# Mutating a minibinder against Immunity protein 10

The target was Immunity protein 10 from Weeksellaceae.

Target sequence: MDITNTAKEIFINDDSLISTSIEEIKFNKDEHGETQIQITISGFSKKSKFSKIGLLFNNIVEFNFYYNSDYIFYNIEAYKLIYFDNQIYLSLDPDESTDDKSENDSDFILAKRLELLL

Starting binder: GNYSLKIEEEKDGDVHELYISIVDEDDNPAVEFYVEYTPKSWELSIIFPEQTSEYADKFKEAMEAIKEFLEKVQQ

Structure prediction before any mutation:
Amino acid sequence: MDITNTAKEIFINDDSLISTSIEEIKFNKDEHGETQIQITISGFSKKSKFSKIGLLFNNIVEFNFYYNSDYIFYNIEAYKLIYFDNQIYLSLDPDESTDDKSENDSDFILAKRLELLL
Amino acid sequence: GNYSLKIEEEKDGDVHELYISIVDEDDNPAVEFYVEYTPKSWELSIIFPEQTSEYADKFKEAMEAIKEFLEKVQQ
């Protein structure tokens, strides 16, 4: 299901990505030349309608992931999810001083399309 | 803790595969890496069976091994 312009409205309240776990991150270039990033997430609240989902980012514009042994990358403790200029942006280590995309955001994906996989 | 790398390469025709596991002293995986490379496509998957960050130096070693593998199979 394409959620590019509705994603922020989907992951709210009991369906929030906060306190969930990343089970897998997959980066690939398919046979058609499209670069994709898929994040498999589980550990939603028992009240959530989700148990395990995939977030499939298509038409990647930019991404950056930084590994640091001083934080738990595989748990989502904060995130920034923004639809802007016909693009979807996810940061898993956001600069919390602003709600907008920031040069100080880390662990991010900028893409043209986002699909929810159930 | 004490972590080690387990690395296995496979090739089947034009498909090149690399498997890396970062394991603890009891051989339990903390992070697993899968790389597939073909003339037309590639994949890198990183799986987190354990919720720990104590393997930091081994993660860097794994990424360097992946880089060396990709440089080799692209020649």

Nothing was tested at the bench, so all structures and effects on binding described here are computed predictions.

## The edge strand and its neighbours

The first mutant, E36Y+Q51A, ranked better than the starting binder and became the incumbent. Loop residue Q51 had rested against target Y74, a contact alanine gave up, while position 36 on strand 3 had no lasting target contact with either side chain. Binder S41 gained a contact with target E31, but these changes did not clearly explain the improvement.

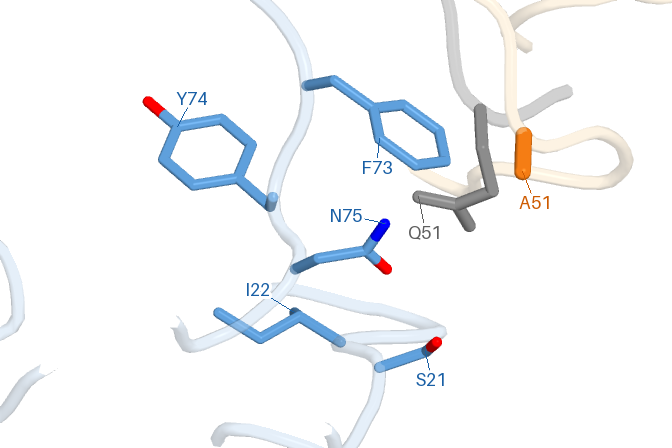
Q51A near target S21, F73 and Y74, with the old side chain gray, the new one orange and target residues blue. Throughout, dashed lines are the polar contacts of just the one model drawn; the text counts only contacts that most of the models share.

W42E+L44Y ranked far worse and could not be placed reliably on the target. Both positions lay on binder strand 4, which paired edge to edge with a target strand. W42 had covered target F27, N28 and K29, and L44 had also leaned on F27. A charge or a bulkier ring may have spoiled that hydrophobic fit.

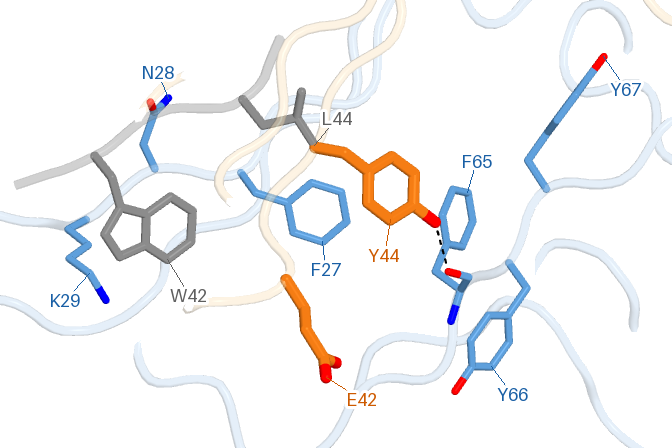
W42E+L44Y beside target F27, N28, K29 and Y67.

F48Q+F59W also ranked far worse, leaving the complex uncertain. On strand 4, F48 had touched target Y74 and made a backbone hydrogen bond to target E23; on helix 1, F59 had met target Y67. Removing one ring or enlarging the other could have disturbed these aromatic contacts.

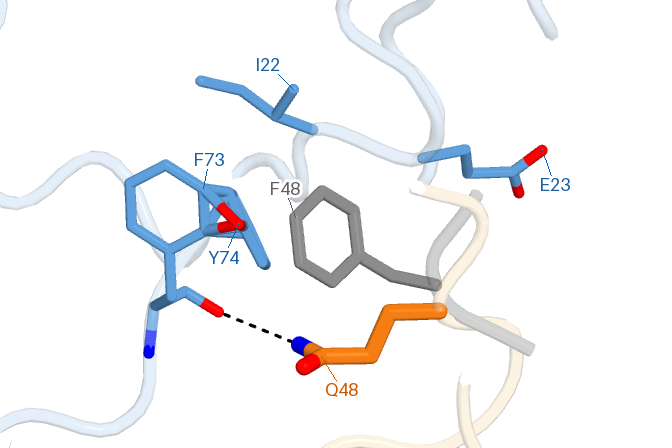
F48Q with target I22, E23, F73 and Y74.

With K40E+E43Q the design ranked worse, again without a dependable placement. Loop residue K40 had only grazed target K29, D30 and E31, while E43 on strand 4 had lain against target K26 and N28. Charge offered a possible explanation: one mutation put an acid near two others, and the second removed an acid beside a lysine.

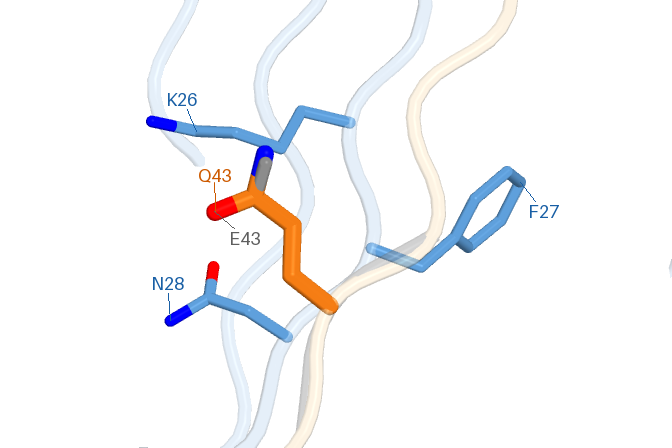
E43Q opposite target K26, F27 and N28.

S45T+A51K ranked far better, and both mutations were carried forward. Where A51 had made no stable contact, K51 reached target S21 and Y74 and formed a salt bridge with target E23. On strand 4, T45 packed against target E24 in place of serine's hydrogen bond. Binder F48, S53 and Y55 gained contacts with target I22, Y74 and I72 respectively, although binder S41 let go of target E31, and binder A56 of target S69. The charge pair and threonine's preference for strands were both plausible contributors.

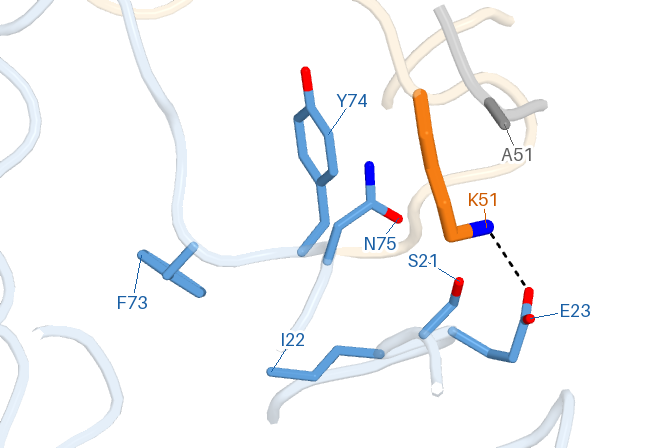
A51K among target S21, E23 and Y74.

The next mutant, T45Y+I46M, ranked far worse and gave no trustworthy complex. T45 had sat against target E24, and I46 had met target I25 through both packing and a backbone hydrogen bond. Replacing two compact, beta-branched residues with longer ones may have unsettled the strand pairing.

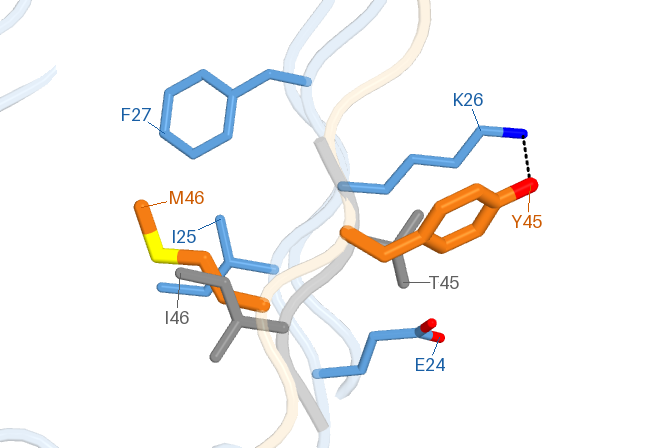
T45Y+I46M across from target E24, I25, K26 and F27.

## The helix, loops and strand ends

On helix 1, A56K+M63L ranked worse. A56 had touched target D70, whereas K56 made a hydrogen bond involving backbone with target Y67. L63 only brushed that tyrosine, against which M63 had packed. The K51 salt bridge and the recently gained contacts of binder S53 and Y55 also disappeared, suggesting that changes in the helix had shifted the adjoining loop.

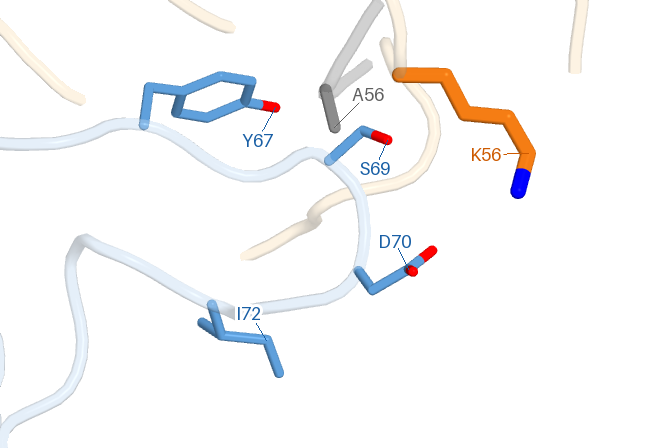
A56K near target Y67, S69, D70 and I72.

K40R+K51Y ranked far worse than the incumbent. R40 skimmed target K29, D30 and E31 just as lysine had. Y51 still touched target S21 and Y74 but could not form the salt bridge to E23, and binder I47, F48 and S53 lost contacts too. This pointed toward a role for positive charge at 51, although that mutation was not tested alone.

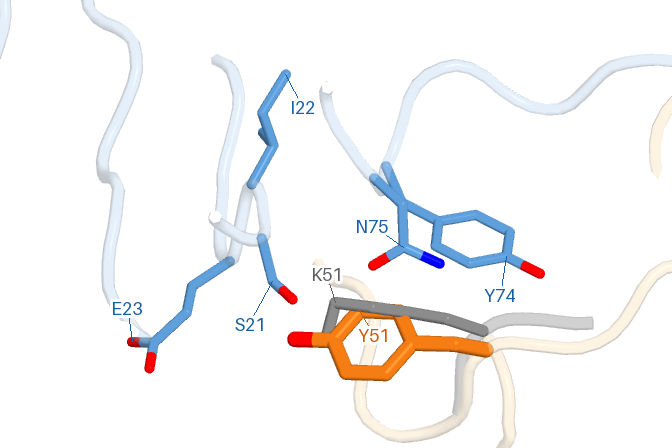
K51Y with target S21, E23 and Y74.

Introducing two glutamates, I47E+Y55E, made the design rank far worse, with its position on the target unresolved. I47 on strand 4 had packed against target E24, and loop residue Y55 against target I72 and Y74. The first glutamate risked repulsion from E24, while the second was probably a poor partner for those largely hydrophobic side chains.

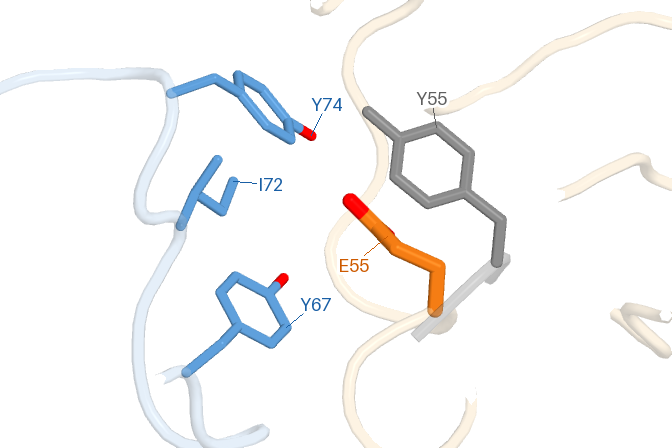
Y55E beside target Y67, I72 and Y74.

I47S+T52M likewise ranked far worse and lacked a reliable fit. Serine offered less surface than I47 had presented to target E24. Loop residue T52 had held target Y74 through a hydrogen bond involving backbone, and methionine may have altered the geometry behind it.

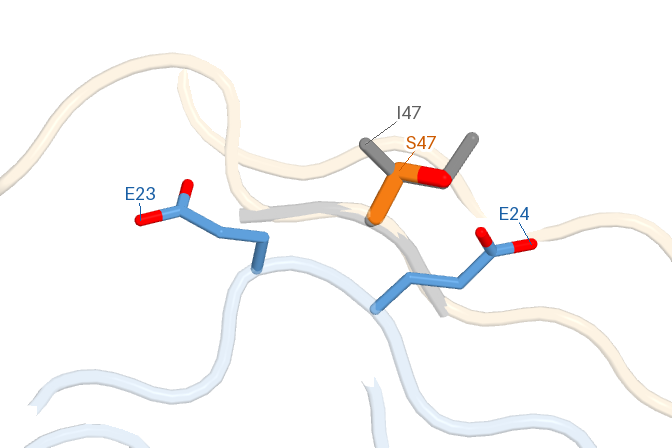
I47S laid onto the incumbent's pose, with target E23 and E24.

A pair of histidines, K40H+S41H, ranked far worse, and no convincing arrangement emerged. S41, early in strand 4, had nestled against target D30, while K40 had scarcely reached the target. A ring at 41 may have been too bulky, but such modest contacts did not readily explain so large a drop.

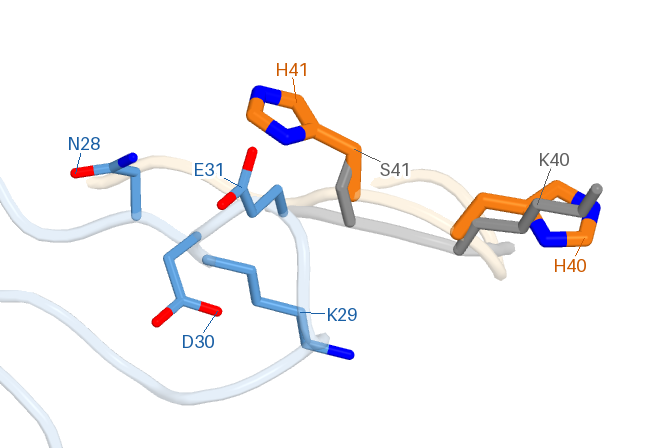
K40H+S41H near target N28, K29, D30 and E31.

N2I+T52P ranked far worse as well, with the binding mode left in doubt. Binder N2, in a loop, had made no persistent target contact. Proline restricts the backbone and has neither an amide hydrogen nor a hydroxyl, so it could have disrupted the hydrogen bond from position 52 to target Y74. An effect of N2I on the fold remained possible.

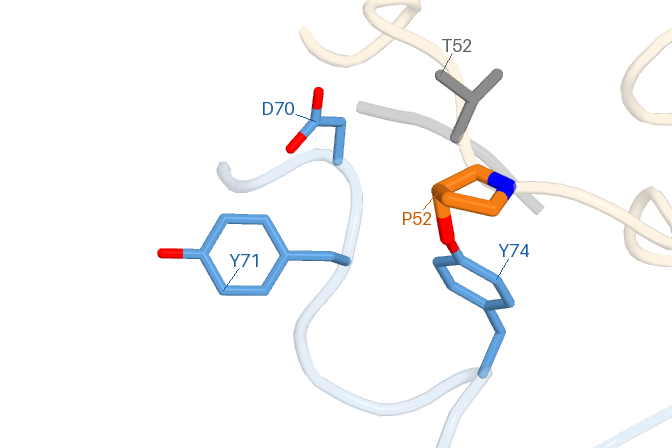
T52P with target D70, Y71 and Y74.

## The helix face and the paired strand

F59Y+M63V ranked far worse. F59 had contacted target Y67 and I72, but Y59 kept only Y67, and the shorter V63 lost methionine's contact with that same tyrosine. Binder F48 traded target F73 for I25, and binder K51 gained a hydrogen bond to target Y74 as S53 lost one. Binder I47 also parted from target E24. The added hydroxyl or the reduced reach may have loosened the helix's fit.

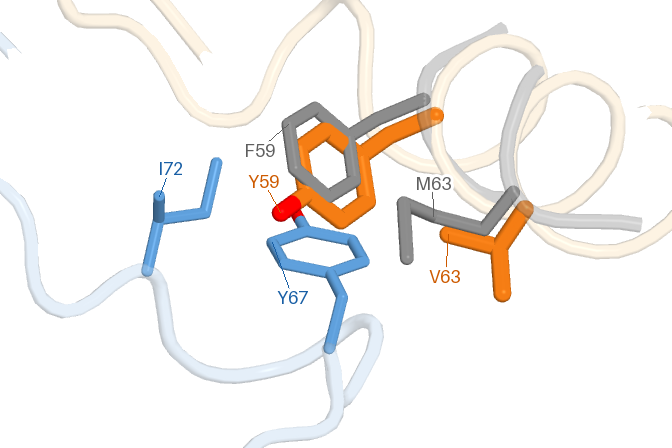
F59Y+M63V facing target Y67 and I72.

P49L+K60I ranked better and became the incumbent. Loop position 49 had no steady hold on the target before or after, and I60 on the helix touched target Y67 and N68 as lysine had. Binder A56 regained target S69, while binder E64 lost a hydrogen bond to target Y67. A nonpolar side chain may have suited the tyrosine ring better, or removing proline may have relaxed the loop.

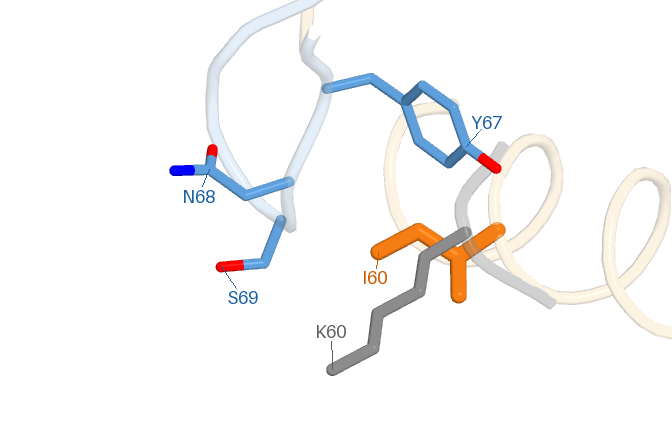
K60I alongside target Y67, N68 and S69.

Adding E32L+D57Y produced a design that again ranked better, so both mutations stayed. On the helix, Y57 lay against target S69, whereas D57 had made no lasting contact. Position 32 on strand 3 remained without a regular target partner, and binder S41 recovered target E31. The new packing may have helped, as may the removal of two negative charges from a binder facing an acidic site.

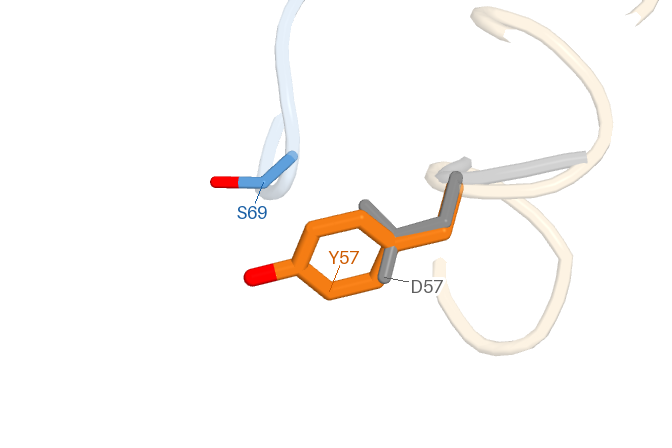
D57Y next to target S69.

Back on strand 4, I46P+I47A ranked far worse and yielded no credible placement. I46 had shared a backbone hydrogen bond with target I25 and packed against it, while I47 had touched target E24. Proline fits poorly within a paired strand and alanine offers little packing surface, so both probably harmed the pairing.

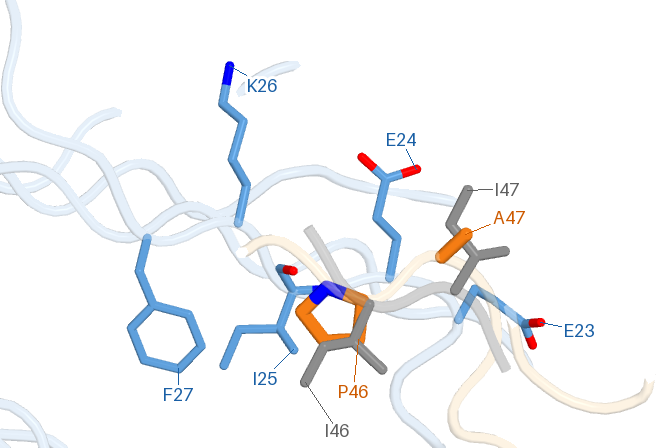
I46P+I47A laid onto the incumbent's pose, with target E23 through F27.

F59M+I60H ranked far worse. Both new residues still reached target Y67, but M59 lost the phenylalanine's contacts with target I72 and F73, and H60 lost target N68. Binder F48 and Y55 also slipped off target I72, and F48 replaced binder I46 against target I25. As with F59Y+M63V, replacing F59 coincided with thinner coverage of this hydrophobic patch, though neither mutant isolated its role.

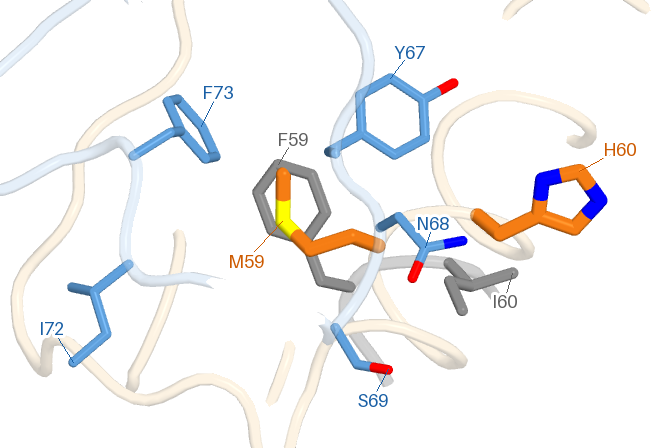
F59M+I60H with target Y67, N68, I72 and F73.

## The whole interface

The best design carried E32L+E36Y+S45T+P49L+Q51K+D57Y+K60I. It ranked far better than the start, and its interface was predicted with confidence.

Final binder: GNYSLKIEEEKDGDVHELYISIVDEDDNPAVLFYVYYTPKSWELTIIFLEKTSEYAYKFIEAMEAIKEFLEKVQQ

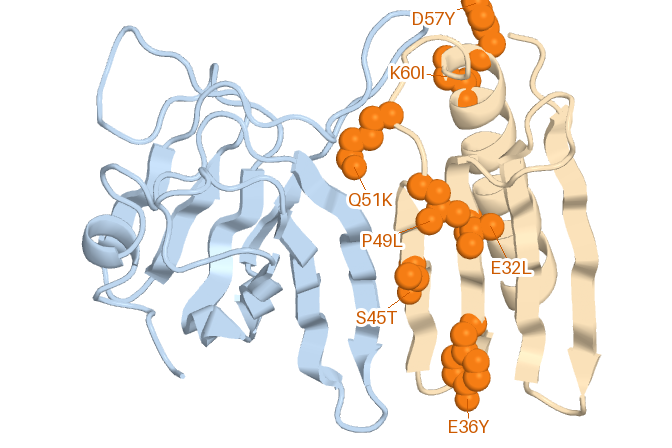
The final complex, with the target pale blue, the binder pale orange and side chains that differ from the start as orange spheres.

The predictions favored a binder strand whose positions 42, 44, 46 and 48 made backbone hydrogen bonds to target K29, F27, I25 and E23. Along it they favored hydrophobic W42 and L44 over target F27, beta-branched residues at 45 to 47, and aromatic F48 against target I22, I72, F73 and Y74. In the binder's loop, they preferred a positive lysine at 51 near target E23, with T52 and Y55 engaging target Y74. On the helix, they favored nonpolar F59, I60 and M63 around target Y67, with Y57 beside target S69.

Changes to avoid, by these predictions, included proline at binder 46 or 52, acids at 42, 47 or 55, larger residues at 44 and 45, loss of the charge at 51, and replacement of F59. Because the mutations came in pairs, each single-position preference remained an inference.